# Editing a minibinder against an IDEAL domain-containing protein

The target is an IDEAL domain-containing protein from Bacillaceae.

Target sequence: MKYEISFKENDKGLEVNVPSCISPVAILLMGDIQSNGEPWINLIHKVLKGESSYEECTGNNCTLEIKKDITKIIDNYSEDEEECIIETIELKKIIELWVRKINNI

Starting binder: GVVKQERILEPVPKPDGTPWVRVYFYDVSSEGEKIPQSSKEIRASKLLSMLERHLEKLQRSKEKGGPVNQPDEAIKQLKSMIKFLKEVLQ

Predicted starting complex, target first:
């Protein structure tokens, strides 16, 4: 994977650390996806395989603007609406890794 | 397992009287246990504008069948937080 991702289990659940340039991804995983990753993966995959050119969705914390090449992630609870741009395939890989980790705890 | 996230607002007194709040984030287990996750401090007027924009986005996402967990509960929570912030600012 392009991005260095680490996990920590504690009494609050599963925590993830991501590089600061994609910090909204951590919020998405821990706050929006949590234990239910499949619908998010399916939406991203729909764009990656060309069934849709663009998808937008909003969860409890983040908004995703999904294109085939890149995805913008916006943290709606950041004072400046902190956002990042990440390669859409890399985002899918990170979410899949999270799902594997949370399913094994 | 965790089944939803809840948010609670608490007023934060400032010496200059500017209205601030602290947003507490909790995970809620299937047994109903609230597990503290994080908090952040933010100006009430700024958070109000952010939540109004978030509510609009969340409602559109729900209409499209987006992946959000429990969208009706999430919408109700945002509306309640918006109401609270309007009272703080009045």
């Amino acid at each position: 994977m392009k991005y260095e991702i680490s996990f920590k289990e504690n009494d609050k659940g599963l925590e993830v650390n991501v590089p600061s340039c994609i910090s909204p991804v951590a919020i998405l995983l821990m706050g929006d996806i949590q234990s239910n990753g499949e619908p998010w993966i399916n939406l991203i995959h729909k764009v990656l395989k060309g069934e849709s050119s663009y998808e937008e969705c909003t969860g409890n914390n983040c908004t995703l603007e999904i294109k085939k090449d890149i995805t913008k992630i916006i943290d709606n609870y950041s004072e400046d609406e902190e956002e990042c741009i990440i390669e859409t395939i890399e985002l899918k890989k990170i979410i899949e890794l999270w799902v594997r980790k949370i399913n094994n705890i | 397992g965790v089944v939803k996230q809840e948010r609670i607002l608490e007023p934060v007194p400032k010496p200059d009287g500017t209205p601030w709040v602290r947003v507490y984030f909790y995970d809620v287990s299937s047994e109903g246990e609230k597990i503290p996750q994080s908090s952040k401090e933010i100006r009430a007027s700024k958070l109000l504008s952010m939540l109004e924009r978030h509510l609009e986005k969340l409602q559109r996402s729900k209409e499209k069948g987006g992946p959000v967990n429990q969208p009706d509960e999430a919408i109700k929570q945002l509306k309640s937080m918006i109401k609270f912030l309007k009272e703080v600012l009045q």

Every structure and outcome described here comes from computation, not from measurement.

## Trial 1: I35W/R53N/S61D/N69T

With I35W/R53N/S61D/N69T, predicted affinity falls far below that of the starting design. In the binder's first helix, R53N gives up a salt bridge to target E81, and S61D loses a hydrogen bond to the backbone of target T58. Both also make the binder more negative opposite an acidic surface, a plausible cost, though the edits cannot be separated. The other two preserve their contacts, W35 against target K12 and T69 with target N36.

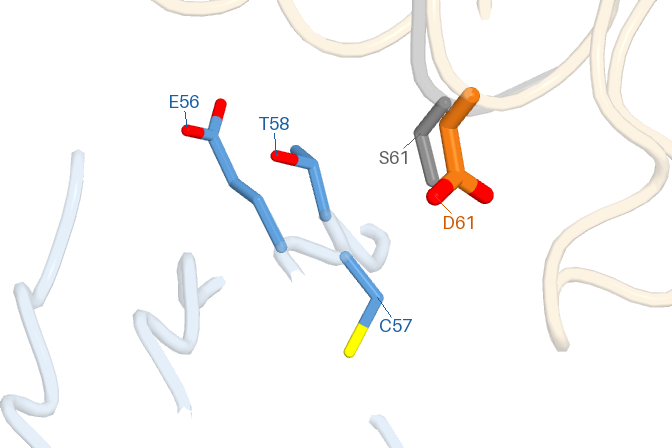
S61D beside target E56, C57 and T58, with the old side chain gray, the new one orange and the target's residues blue. Here and below, any dashes link polar atoms that lie close in one sampled model; the discussion ignores those that don't recur across predictions.

## Trial 2: P67K/N69D

The loop pair P67K/N69D ranks worse than the starting design. Binder P67 rests on a hydrophobic patch made of target P39, W40, L43 and C57, whereas the lysine only grazes P39. Binder N69 hydrogen-bonds to target N36; the aspartate bonds to target N60 instead and sits close to target D32. Lost packing and repulsion between the two carboxylates could each contribute.

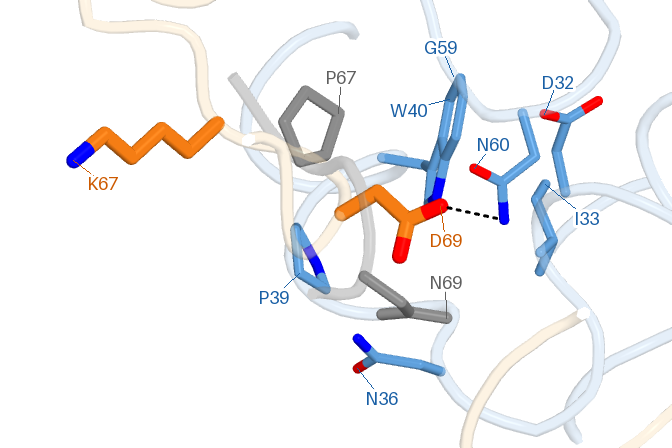
N69D and P67K with target D32, N36, P39, W40 and N60.

## Trial 3: D27F/I42V/R43S/P67K

D27F/I42V/R43S/P67K is predicted to bind much more weakly than the starting design. On the binder's second strand, D27F trades a hydrogen bond to target Q34 for packing against target M30. On the third, the shorter V42 no longer reaches target E79, while position 43 has no stable contact either way. Binder K67 keeps only target P39 from the proline's patch. The damage may be the sum of several losses.

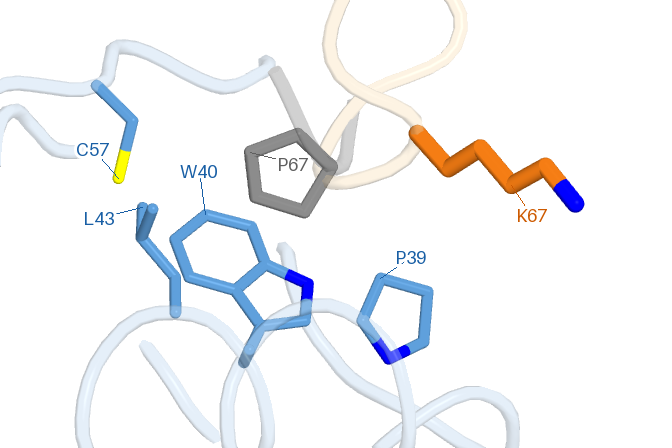
P67K with target P39, W40, L43 and C57.

## Trial 4: R7T/K46E/M50R/K57S

R7T/K46E/M50R/K57S ranks far worse than the starting design. The binder cannot be placed reliably on the target, so only the original contacts can be read. Binder R7 hydrogen-bonds to target N60 and Y77, K46 to the backbone of target E79, and K57 to target N76, while M50 lies across target Y77, S78 and E79. Disturbing all of these, and putting an acid where K46 meets E79, probably removes too much support at once.

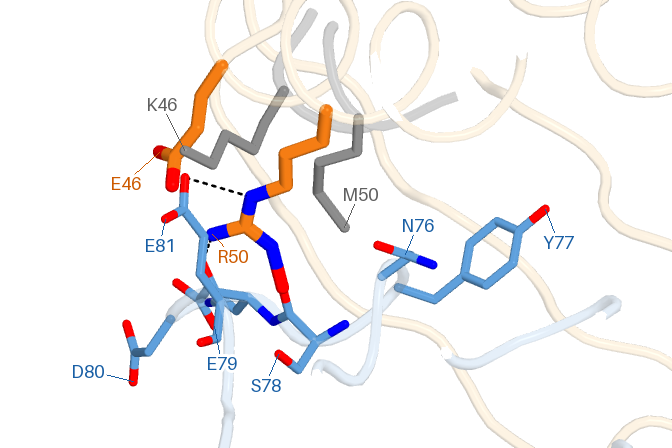
M50R and K46E with the target stretch from N76 to E81.

## Trial 5: H54Q

On its own, H54Q sharply lowers predicted affinity relative to the starting design. This histidine in the binder's first helix hydrogen-bonds to the backbone of target G59 and fits against target N60, N76 and Y77. Glutamine bonds to the backbones of both G59 and N60 but packs only against N76, and binder K57 loses its bond to N76. The ring's fit seems to supply something that hydrogen bonding alone cannot replace.

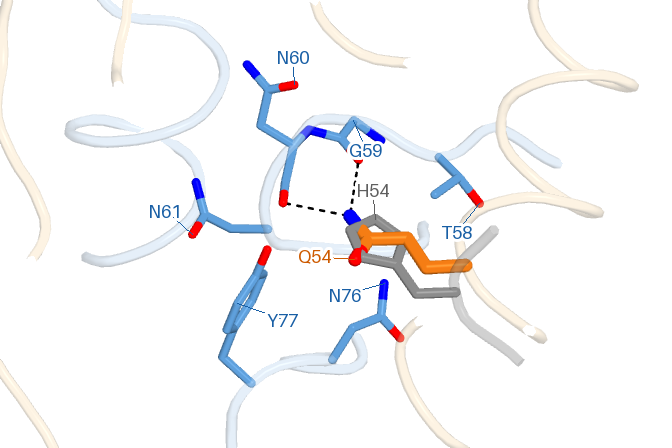
H54Q among target G59, N60, N76 and Y77.

## Trial 6: G66R

G66R is predicted to strengthen binding over the starting design, and it is carried forward. The glycine in this binder loop makes no lasting contact. Arginine lies against target L43 and C57, forms a salt bridge with target E55 and hydrogen-bonds to the backbone of target E56. Its long aliphatic stem and charged tip appear well matched to a hydrophobic patch with an acidic rim. Hydrogen bonds elsewhere shift too, with binder P67 gaining one to target W40 and binder D27 losing one to target Q34.

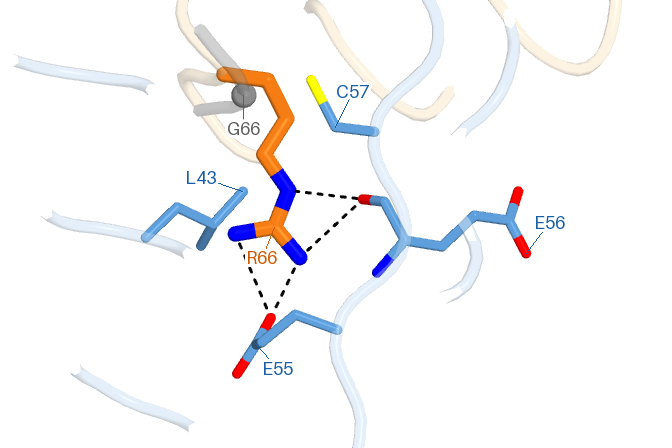
G66R with target L43, E55, E56 and C57.

## Trial 7: R7M/H54Y/S61T/P67K

Adding R7M/H54Y/S61T/P67K to the best design so far makes predicted affinity fall steeply. Binder M7 still touches target Y77 but lacks the arginine's hydrogen bonds to target N60, N61 and Y77, and K67 leaves the hydrophobic patch. Binder T61 keeps the bond to target T58, and Y54 actually extends its backbone bonding across target G59 to N61. Losing R7 is a reasonable suspect, although the bulkier tyrosine may carry a cost that its contacts do not reveal.

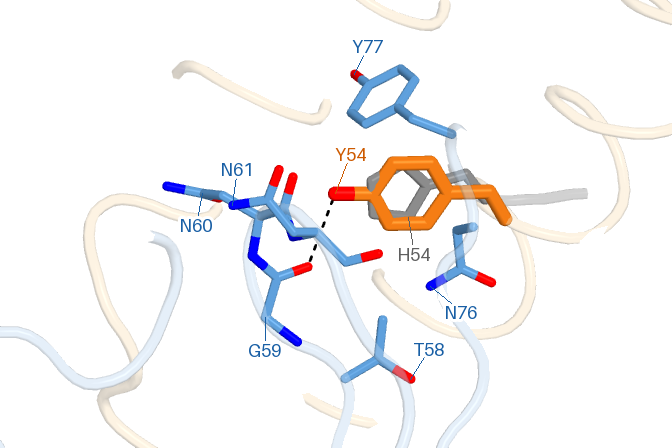
H54Y with target T58 to N61, N76 and Y77.

## Trial 8: S45E/R66G/Q70N/A74I

S45E/R66G/Q70N/A74I ranks about level with the best design so far and is not kept. Returning binder position 66 to glycine removes all the arginine's contacts, including the salt bridge to target E55. In the binder's second helix, I74 now leans on target N60, which alanine hardly reaches, and binder Q5 and R7 gain hydrogen bonds to that same asparagine. Positions 45 and 70 stay off the interface. Gains around N60 may offset the missing arginine.

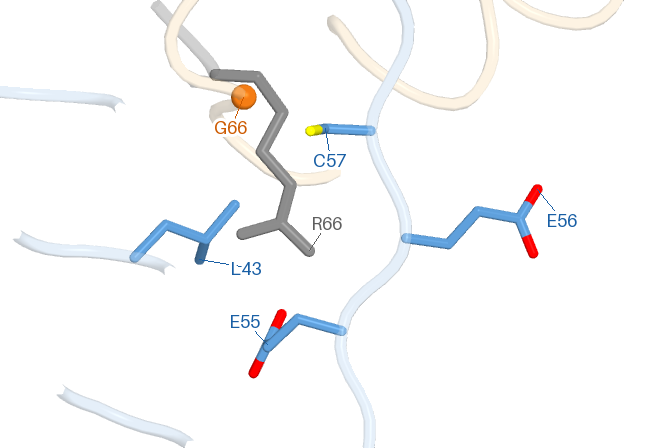
R66G beside target L43, E55, E56 and C57.

## Trial 9: V2G/K57R

Predicted affinity rises with V2G/K57R, making this the best design so far. In the first helix, binder R57 does what the lysine did, lying against target T58 and T63 and hydrogen-bonding to target N76. Near the binder's N-terminus, glycine replaces a valine that makes only glancing contact, and the backbone of neighbouring V3 gains a hydrogen bond to target Q34. A freer terminus or the broader guanidinium group could be responsible; neither edit is tested alone.

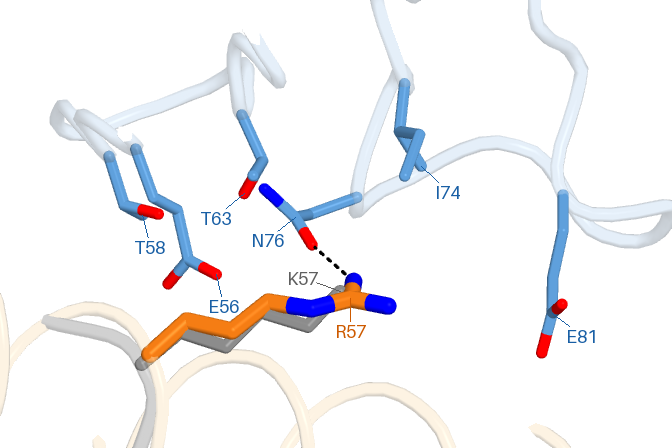
K57R with target E56, T58, T63 and N76.

## Trial 10: P67K

P67K alone leaves predicted affinity essentially unchanged, so the best design so far keeps its proline. The lysine holds on to target P39, gives up target W40 and C57, and bonds through its backbone to target N36. Proline is therefore dispensable in this setting, perhaps because binder R66 now covers part of the same patch. That cautions against blaming P67K alone for the earlier combinations that include it.

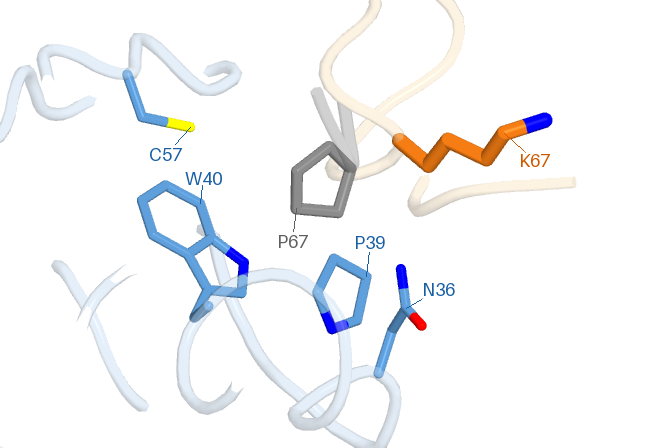
P67K with target N36, P39, W40 and C57.

## Trial 11: M50L/L51S/R57D/L78F

M50L/L51S/R57D/L78F is predicted to weaken binding greatly compared with the best design so far. Binder M50 and L51 both help enclose target Y77; L50 shifts to target E81, and S51 makes no stable contact. Binder F78 reaches Y77 from the second helix, without rescuing the design. Meanwhile R57D loses target T63 and the hydrogen bond to target N76. A disrupted hydrophobic seat and a charge reversal in acidic surroundings are both likely costs.

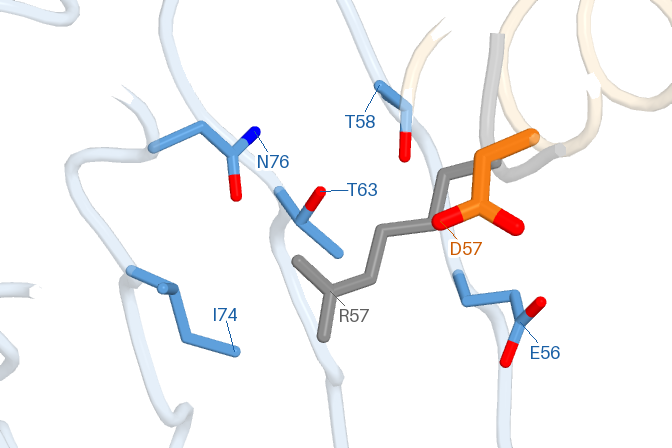
R57D with target E56, T58, T63, I74 and N76.

## Trial 12: G2E/S61T/P71I/A74S

G2E/S61T/P71I/A74S is predicted to bind more tightly than the best design so far, and all four edits are carried forward. Binder E2 hydrogen-bonds to both the backbone and side chain of target S35. The hydroxyl of binder S74 bonds to target N60, as do binder Q5 and R7. T61 preserves the serine's bond to the backbone of target T58, and I71 stays clear of the target. The new polar contacts offer the simplest explanation, but no single edit can take the credit.

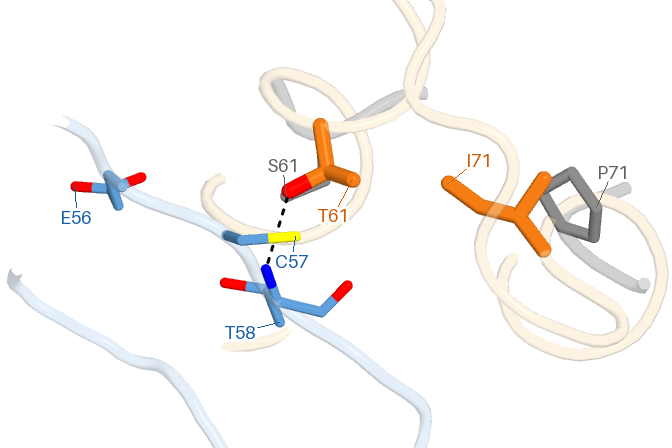
S61T and P71I, shown with target E56, C57 and T58.

## Trial 13: S74H

With S74H, the ranking is about the same as for the best design so far, and serine stays. Histidine maintains the hydrogen bond to target N60 and adds some packing against it. This second-helix position seems to accept either a small or a larger polar side chain, with no evident reward for the extra bulk.

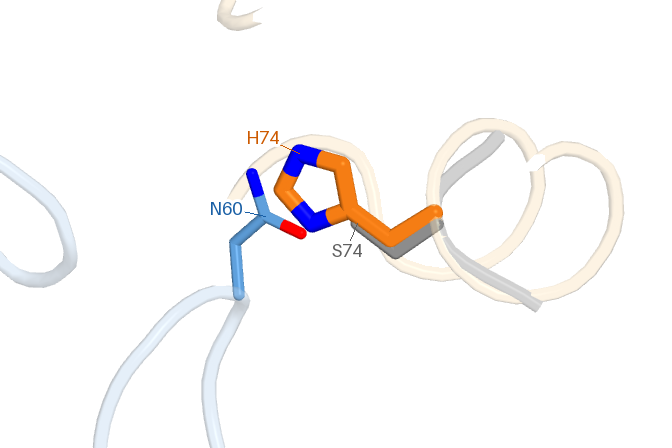
S74H beside target N60.

## Trial 14: K40Q/R66G

K40Q/R66G ranks worse than the best design so far. On the binder's third strand, Q40 retains the lysine's hydrogen bond to the backbone of target Y77, though without the charge. G66 again forfeits the contacts with target L43, E55, E56 and C57, while binder P67 settles against target W40 and L43. The missing arginine is the likelier cause, given its isolated benefit in trial 6, and here there are no new contacts with target N60 to compensate as they may in trial 8.

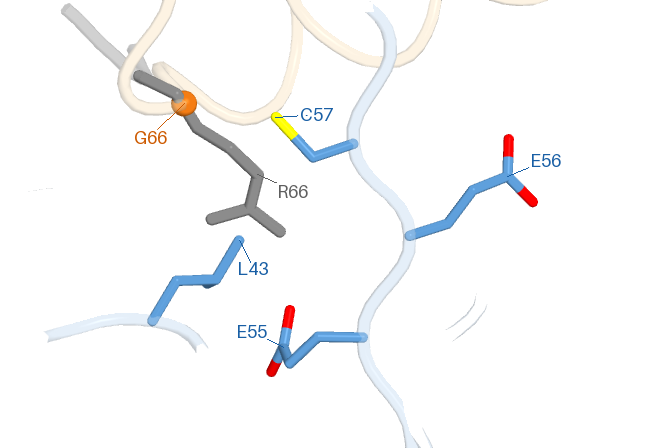
R66G with target L43, E55, E56 and C57.

## Trial 15: E2H/F25I/L58D/N69G

After E2H/F25I/L58D/N69G, predicted affinity falls far below that of the best design so far. Binder H2 touches target Q34 instead of bonding to target S35, and I25 loses the phenylalanine's contact with target Y77. Binder D58 only brushes target T58 and G59, where leucine packs. G69 gives up hydrogen bonds to target N36 and the backbones of target D32 and I33. Each edit removes something, so the blame cannot be apportioned.

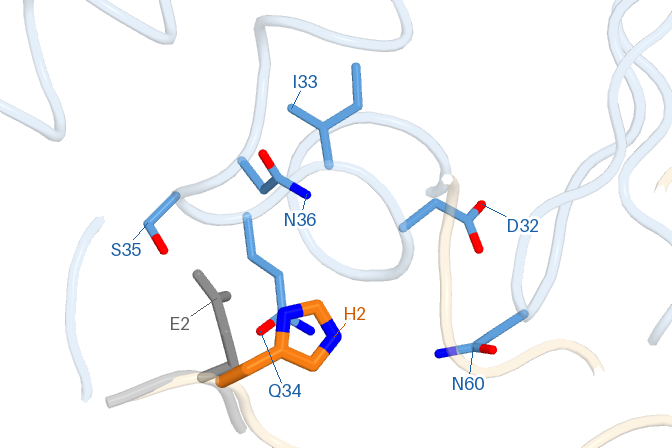
E2H with target D32 to N36 and N60.

## Trial 16: R7M/R66A

R7M/R66A is predicted to bind far more weakly than the best design so far. On the first strand, methionine stays against target Y77 but cannot reproduce the arginine's hydrogen bonds to target N60 and N61. Binder Q5 also loses N60, and binder F25 loses Y77. In the loop, A66 scarcely reaches target C57. The drop exceeds that in trial 14, which also removes R66, suggesting that the polar network around R7 matters in its own right.

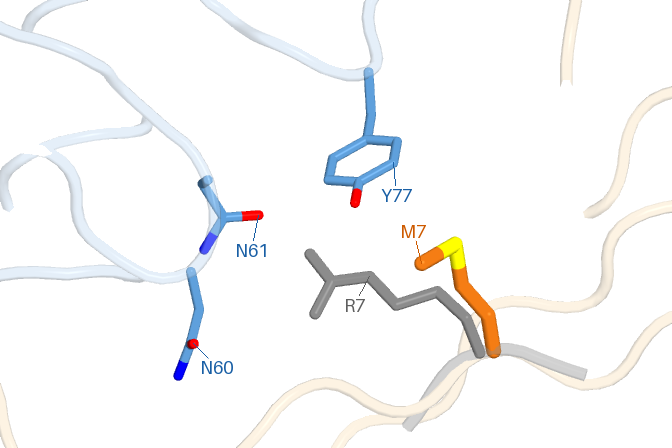
R7M with target N60, N61 and Y77.

## Trial 17: L58F

L58F makes no appreciable difference to predicted binding, and the best design so far retains leucine. Phenylalanine covers target T58 and G59 just as leucine does and extends to target N60. Either hydrophobic side chain appears adequate at this point on the first helix.

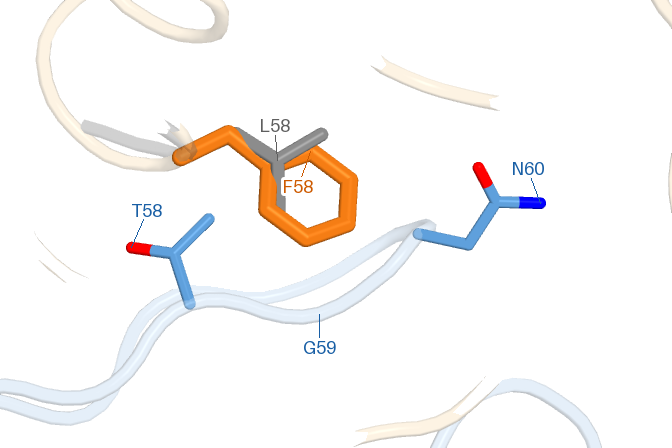
L58F with target T58, G59 and N60.

## The final design and what the predictions favor

The overall best is the design from trial 12, which differs from the start by V2E/K57R/S61T/G66R/P71I/A74S. It ranks far better than the starting design, and its interface is modelled with confidence.

Final binder: GEVKQERILEPVPKPDGTPWVRVYFYDVSSEGEKIPQSSKEIRASKLLSMLERHLERLQRTKEKGRPVNQIDESIKQLKSMIKFLKEVLQ

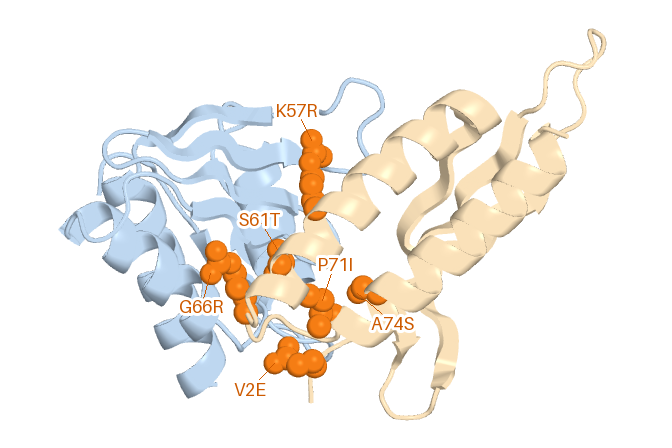
The whole final complex, with the target pale blue, the binder pale orange and the side chains that differ from the start as orange spheres.

The predictions favor a binder that surrounds target Y77 with hydrophobic side chains while hydrogen-bonding along target T58 to N61. Binder F25, M50 and L51 provide the packing, and Q5, R7, T61 and S74 the polar partners. H54 touches both regions and is best left as histidine, since glutamine alone is very costly. There is some latitude nearby: leucine or phenylalanine at binder position 58, serine or threonine at 61, and serine or histidine at 74.

Around that centre, the target's acidic surface favors long, positively charged side chains at binder positions 46, 53, 57, 60 and 66. The evidence is cleanest for R66, which combines packing on target L43 and C57 with a salt bridge to target E55. Binder E2 and N69 add hydrogen bonds along target D32 to N36, and position 67 tolerates lysine with R66 present. The changes to avoid, inferred from combined edits, are removing the hydrogen bonds of R7, thinning the packing around target Y77, and placing acidic side chains at binder positions 46, 57, 58, 61 or 69.